# Mutants of a minibinder against a DUF4440 domain-containing protein

The target was a DUF4440 domain-containing protein.

Target sequence: MTLQALQAAVADLNLRWDAAFNRGDAAALAALYDEQGAVLPAGGNAALGSAQIEALFAGAIDQGLHNHRIEQHAVIGDSEVATQRGRWSAQANGEGGLQTFSGHLTMVYRRQPDRSWRLITHIWN

Starting binder sequence: MEELKEKLIRLFFEVVARMERKGSDLNEFLIKIRYKRAVIKYMKENTDASDEELEELFEKYGQEAIELYRKELAQ

The two are predicted to dock like this:
Amino acid sequence: MTLQALQAAVADLNLRWDAAFNRGDAAALAALYDEQGAVLPAGGNAALGSAQIEALFAGAIDQGLHNHRIEQHAVIGDSEVATQRGRWSAQANGEGGLQTFSGHLTMVYRRQPDRSWRLITHIWN
Amino acid sequence: MEELKEKLIRLFFEVVARMERKGSDLNEFLIKIRYKRAVIKYMKENTDASDEELEELFEKYGQEAIELYRKELAQ
């Protein structure tokens, strides 16, 4: 697999991630992860496995976080395992106006037998 | 300064209590998001602080509040 093909596959996953979050679909978000996947949120407890991952992102959606965007900066890997380094941002409306949340992220993906990719580790600050 | 610090720390625990009553997930990441929104609301209603000053206050007193919250959970 070429680097360009890997970068394109990760970019597609980023778009799918953002779309699921931005339509409020926490179940679709959790489905992007391996059933034993791990999410390591900034300053919070790890969410381990599909049910906890879904609950975490449902909580973020319920708080009104929206306009989530992943900005891909670097991709390394091969046809079996890939990782990206990037940034994330999201917004929330508050009584004090629009508030922006952002940080760095790293995502790790594993290729599946059906040739799809699933997230196995996702951390941000 | 001390009165503001005490208020912002109390506000953190008020946020947690409200989230508990709603049955919300108490992941500290989600608590911090809600707390930041509450701090901004309070400060804009009671001061002329700039957005940069609000961010600094949230960073400073948010860390102290989280440490106290963790101590309460350990009991």

All structures and mutational effects described here were predicted computationally, not measured.

## Helix 3, the loop and helix 2

The first mutant carried L54I, in binder helix 3, where L54 had no stable contact with the target. Introducing it produced no appreciable shift in predicted binding. I54 also stayed off the interface, although the backbone of binder E28 gained a hydrogen bond to target N45. The starting sequence remained the working design.

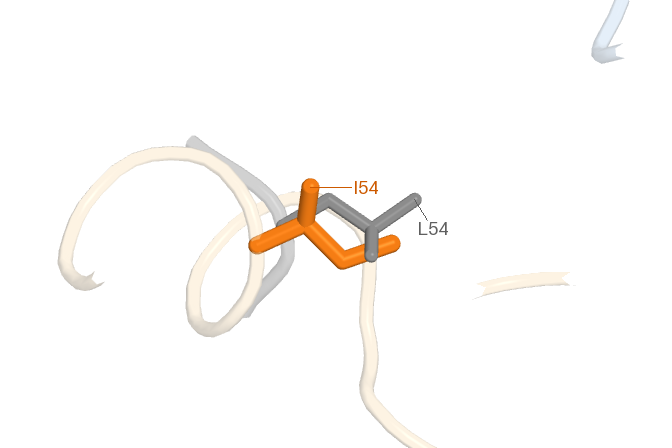
L54I, with no target residue near enough to draw; close-ups show old side chains in gray, new ones in orange and target residues in blue. The close-ups each come from a single predicted structure, whose polar contacts are dashed; some don't hold up in repeat predictions, and the text doesn't count them.

N27Y and K44E were made together. Binder loop residue N27 had hydrogen-bonded to the backbone of target N45 and rested against L56, while K44, in helix 2, bonded to the backbone of target G96. In this mutant, predicted recognition of the target was far poorer. No reliable complex emerged, and losing either backbone bond could have been responsible.

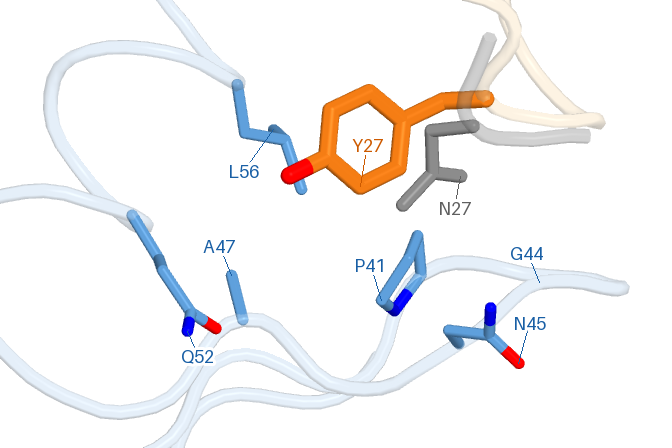
N27Y near target P41, G44, N45 and L56.

N27P changed the same loop residue and was paired with R37L. Binder R37 had hydrogen-bonded to the backbones of target Q63 and N93 and lain against Q99. The pair lowered predicted affinity. The binder's placement was uncertain; neither new side chain can donate a hydrogen bond, but their effects could not be separated.

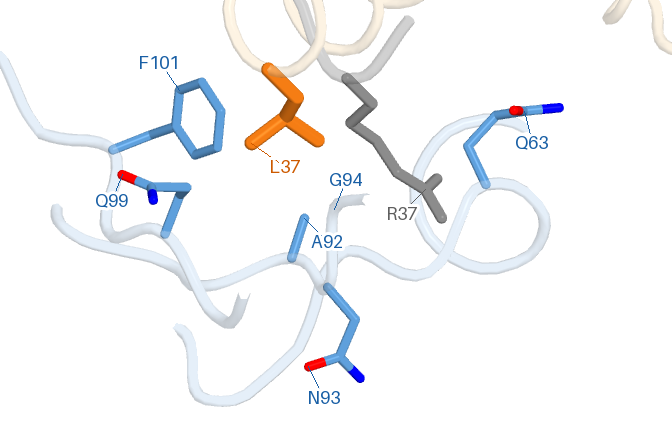
R37L near target Q63, A92, N93 and Q99.

The next mutant combined L30G with R70N. Binder L30 had nestled against target L56, G59 and A60, whereas R70 only grazed target G43. Together they greatly weakened the modelled interaction. No dependable pose was found. Glycine removes a hydrophobic side chain and can destabilize a helix, making L30G the likelier cause, though it was not tested alone.

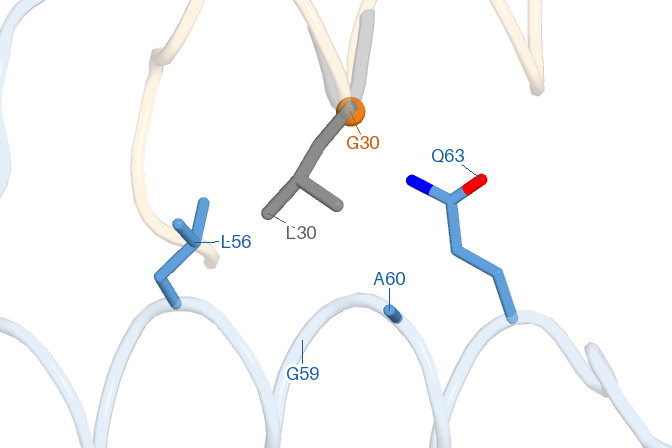
L30G, overlaid on the earlier design's pose, with target L56, G59, A60 and Q63.

## Around the start of helix 2

I33K replaced a binder isoleucine that lay against target Q63, L65 and F101. Predicted binding deteriorated sharply. The complex could not be modelled with confidence, plausibly because a charged amine is costly to bury beside leucine and phenylalanine.

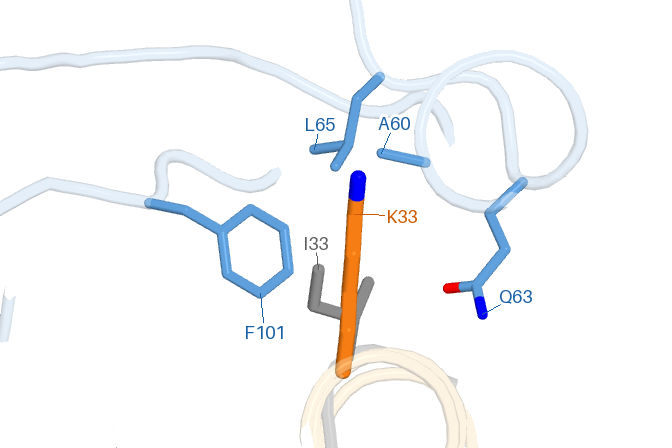
I33K, overlaid on the earlier design's pose, with target Q63, L65 and F101.

N27L and L30F altered two binder residues that both touched target L56. The combination was predicted to hinder binding severely. Its binding mode was unresolved. Leucine lacks the hydrogen-bonding amide of asparagine, and phenylalanine might have crowded the target helix, so either could have contributed.

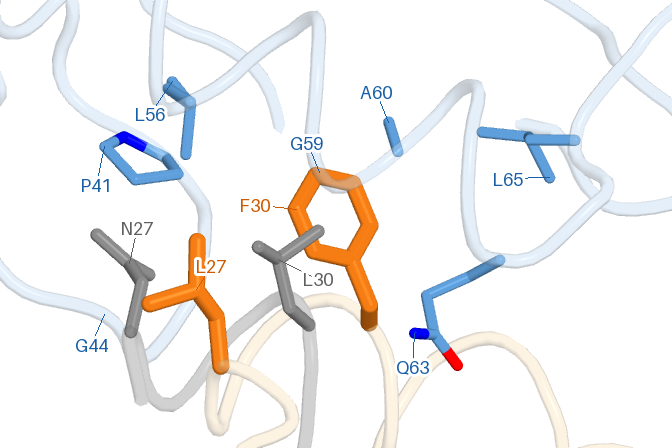
L30F and N27L near target P41, L56, G59 and A60.

N27L was then paired with R10K, in binder helix 1, where R10 had no persistent target contact. Introducing both gave a large decline in predicted binding. No trustworthy pose resulted. Since only N27 had been at the interface, loss of its bond to target N45 was the more plausible explanation.

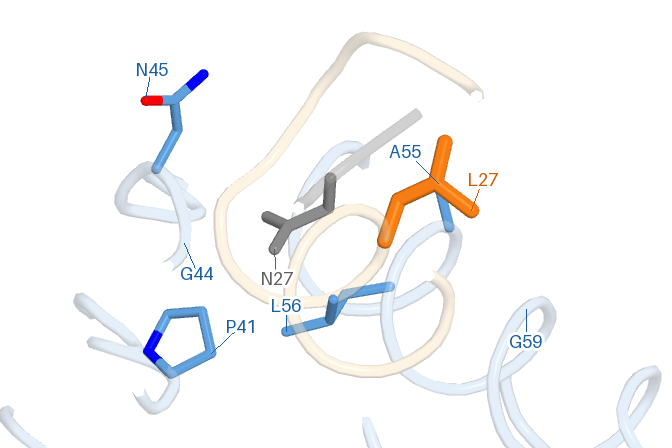
N27L, overlaid on the earlier design's pose, with target G44, N45 and L56.

L30F was next made alone, replacing the leucine that faced target L56, G59 and A60. Computed recognition of the target was much poorer. The binder could not be placed reliably, and this mutation was thus sufficient for a large loss. A rigid aromatic ring probably fitted badly so close to the target helix.

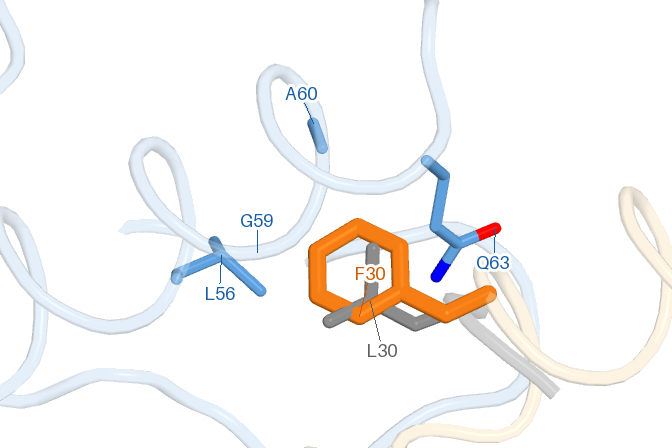
L30F near target L56, G59, A60 and Q63.

I31L changed a binder residue that only brushed target Q63. It lowered predicted affinity. The resulting pose was uncertain, and the marginal original contact did not explain the loss.

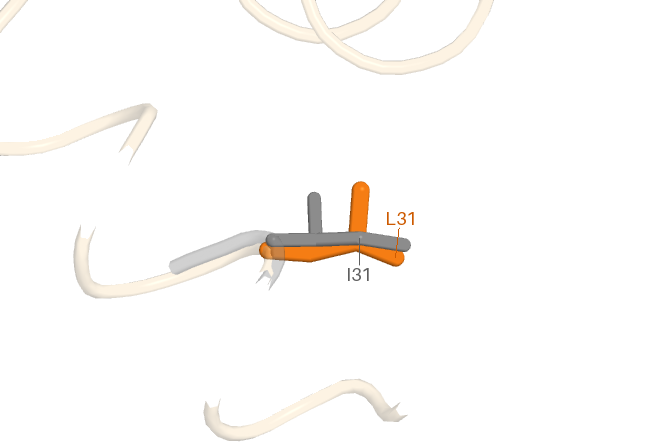
I31L, with no target residue near enough to draw.

## The loop and its flanking helices

D25N affected the binder loop, where D25 had made glancing contact with target A55 and L56. It strengthened the modelled interaction. N25 formed a hydrogen bond to the backbone of target A55, probably because its amide can donate to a carbonyl, which a charged aspartate cannot. Removing the charge may also have helped. D25N entered the working design.

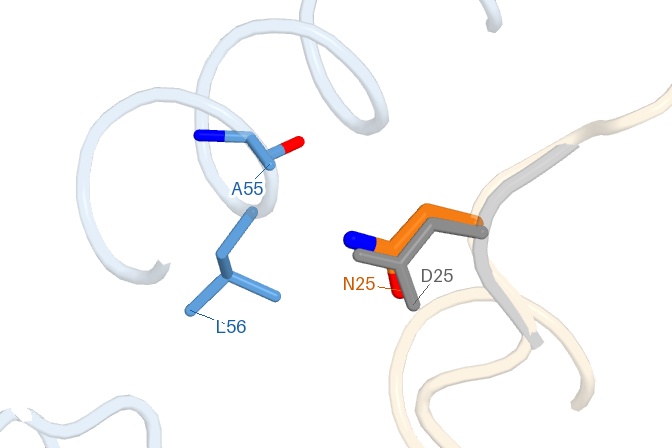
D25N near target A55 and L56.

R10K was then tested alone, at a binder position that still had no regular target partner. Predicted binding remained comparable. K10 found no partner either and was not kept. Although the background now included N25, this result pointed to N27L as the cause of the earlier loss with R10K and N27L.

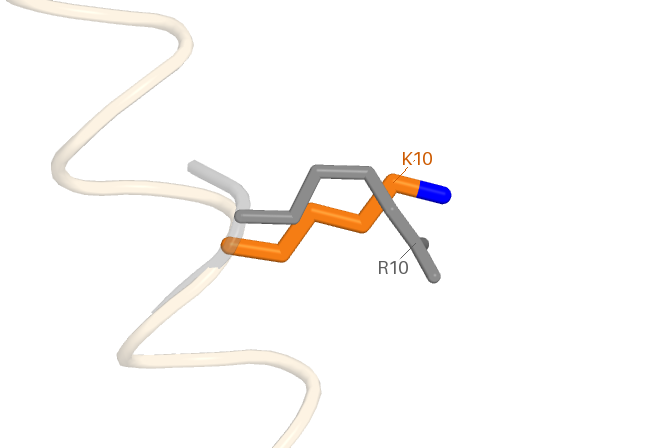
R10K, with no target residue within drawing distance.

I33W enlarged the binder side chain that met target Q63, L65 and F101. It was predicted to hinder binding. W33 kept those partners, and binder N27 and E28 gained contacts with target N45. The contacts alone did not explain the decline, but the indole may have fitted this patch less well than isoleucine.

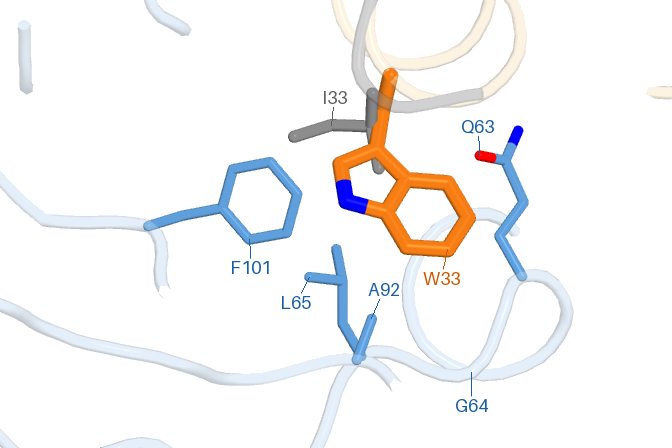
I33W near target Q63, L65, A92 and F101.

L30Y put tyrosine in place of the binder leucine seated on target L56, G59 and A60. Introducing it brought a steep decline in predicted binding. No convincing complex was obtained, as with phenylalanine, again suggesting that an aromatic ring suited this site poorly.

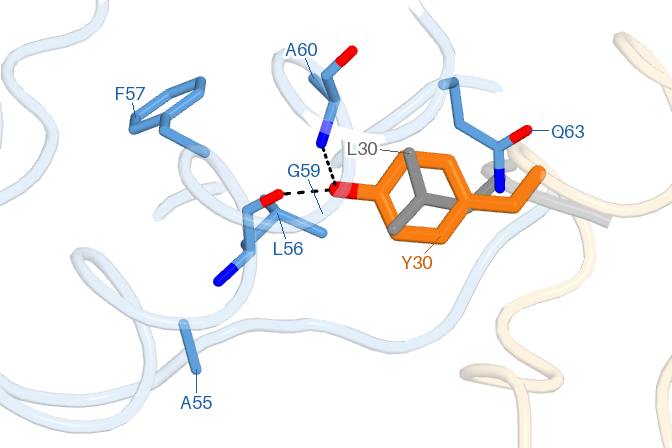
L30Y near target L56, F57, G59, A60 and Q63.

## The middle of helix 2 and helix 3

R37L and I40V were made together. In the working design, binder R37 bonded to the backbones of target Q63 and N93 and touched A92, while I40 lay against target G96 and Q99. In this mutant, predicted recognition was far better. L37 rested on target A92 and Q99, and V40 kept the partners of I40. Binder R34 gained hydrogen bonds to the backbone and side chain of target Q63, while the binder's L30 backbone lost its bond to that residue.

The shorter side chains may have let helix 2 settle more favorably, with R34 taking over at target Q63. Neither mutation could be credited alone, but the result suggested that N27P had driven the earlier loss involving R37L. Both R37L and I40V were carried forward.

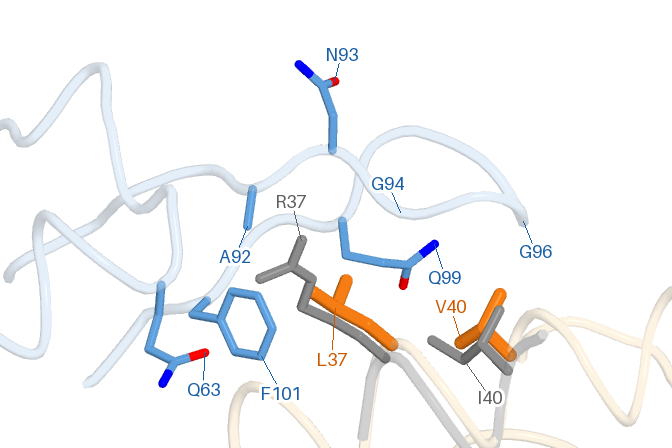
R37L and I40V near target Q63, A92, N93, G96 and Q99.

L54I was repeated on this background, where binder L54 still made no lasting target contact. It raised predicted affinity and joined the working design. I54 made no such contact either, so the interface did not explain why a previously neutral mutation now helped. An effect on the binder's own packing, dependent on the other mutations, was one possibility.

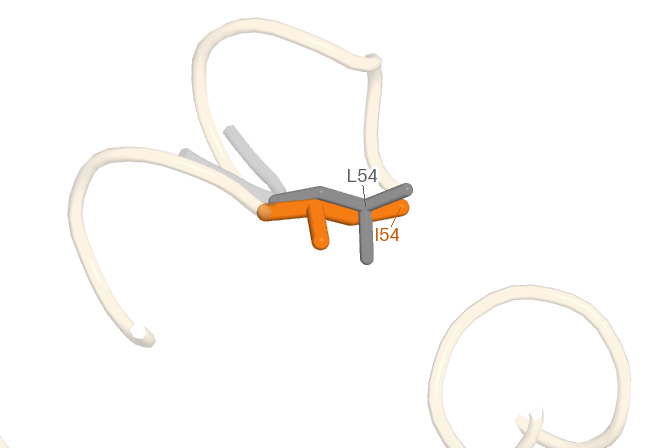
L54I, with no target residue close enough to show.

## Residues facing the target helix

S24Q was combined with R34N. Binder S24 had only skimmed target D62 and Q63, whereas R34 lay against target Q63 and bonded to its backbone and side chain. The pair weakened the modelled interaction. Q24 gained a hydrogen bond to target D62, but N34 kept only the side-chain bond to target Q63. Binder L30 gained contact with target Q63, and I33 lost touch with target L65. Asparagine may have been too short to replace arginine, although its effect was not isolated.

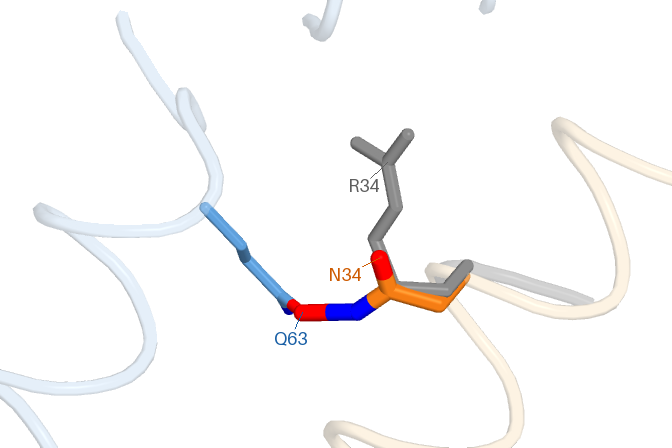
R34N beside target Q63.

L30Y was also repeated, with binder L30 still resting on target L56, G59 and A60. Predicted binding deteriorated. Y30 kept those contacts, reached target Q63 and hydrogen-bonded to the backbones of target L56 and A60. However, binder N25 lost its bond to target A55, and R34 its bond to the target Q63 side chain. Accommodating the ring apparently cost more nearby than its new bonds returned.

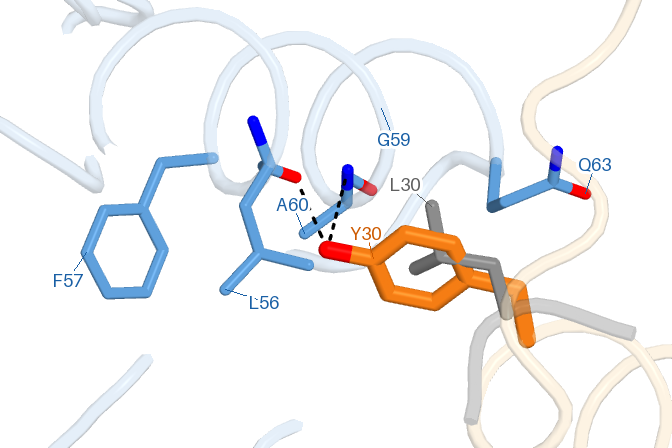
L30Y beside target L56, G59, A60 and Q63.

N25I replaced the binder asparagine that bonded to the backbone of target A55. It was essentially neutral for predicted binding and was not retained. I25 leaned against A55 instead, and binder S24 gained a hydrogen bond to target Q63. These contacts may have offset the lost bond, or an uncharged residue here may have mattered more than the bond itself.

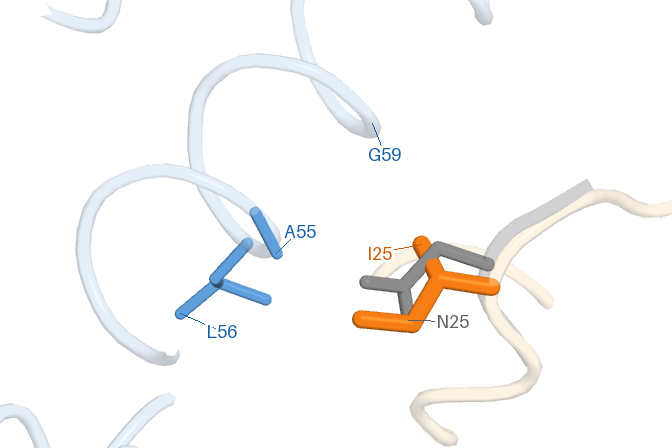
N25I near target A55, L56 and G59.

## The whole interface

The best design carried D25N, R37L, I40V and L54I. Its interface was modelled with confidence, and its predicted binding was far better than that of the starting binder.

Final binder sequence: MEELKEKLIRLFFEVVARMERKGSNLNEFLIKIRYKLAVVKYMKENTDASDEEIEELFEKYGQEAIELYRKELAQ

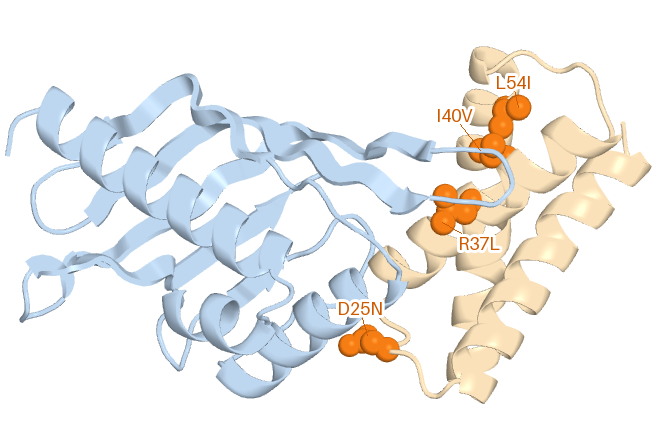
The final complex, with the target in pale blue, the binder in pale orange and side chains that differ from the start as orange spheres.

The predictions favored a hydrophobic face on binder helix 2, with leucine at position 30 against target L56, G59 and A60, and isoleucine at 33 against target L65 and F101. Binder L37 and V40, favored as a pair, extended that face over target A92, G96 and Q99. Binder F29 met target P41, A42, W88 and W124, K36 touched target F101, and K41 formed a salt bridge with target E95, but none of these was varied.

Around that face, the favored design reached the target backbone through hydrogen-bond donors: binder N27 to target N45, R34 to Q63, K44 to G96 and R70 to G43. These positions were changed only in double mutants, so their individual importance remained uncertain. At binder position 25, uncharged asparagine and isoleucine served about equally. The predictions argued against aromatic residues and probably glycine at binder position 30, leucine at 31, lysine or tryptophan at 33 and, more tentatively, replacing N27 or shortening R34.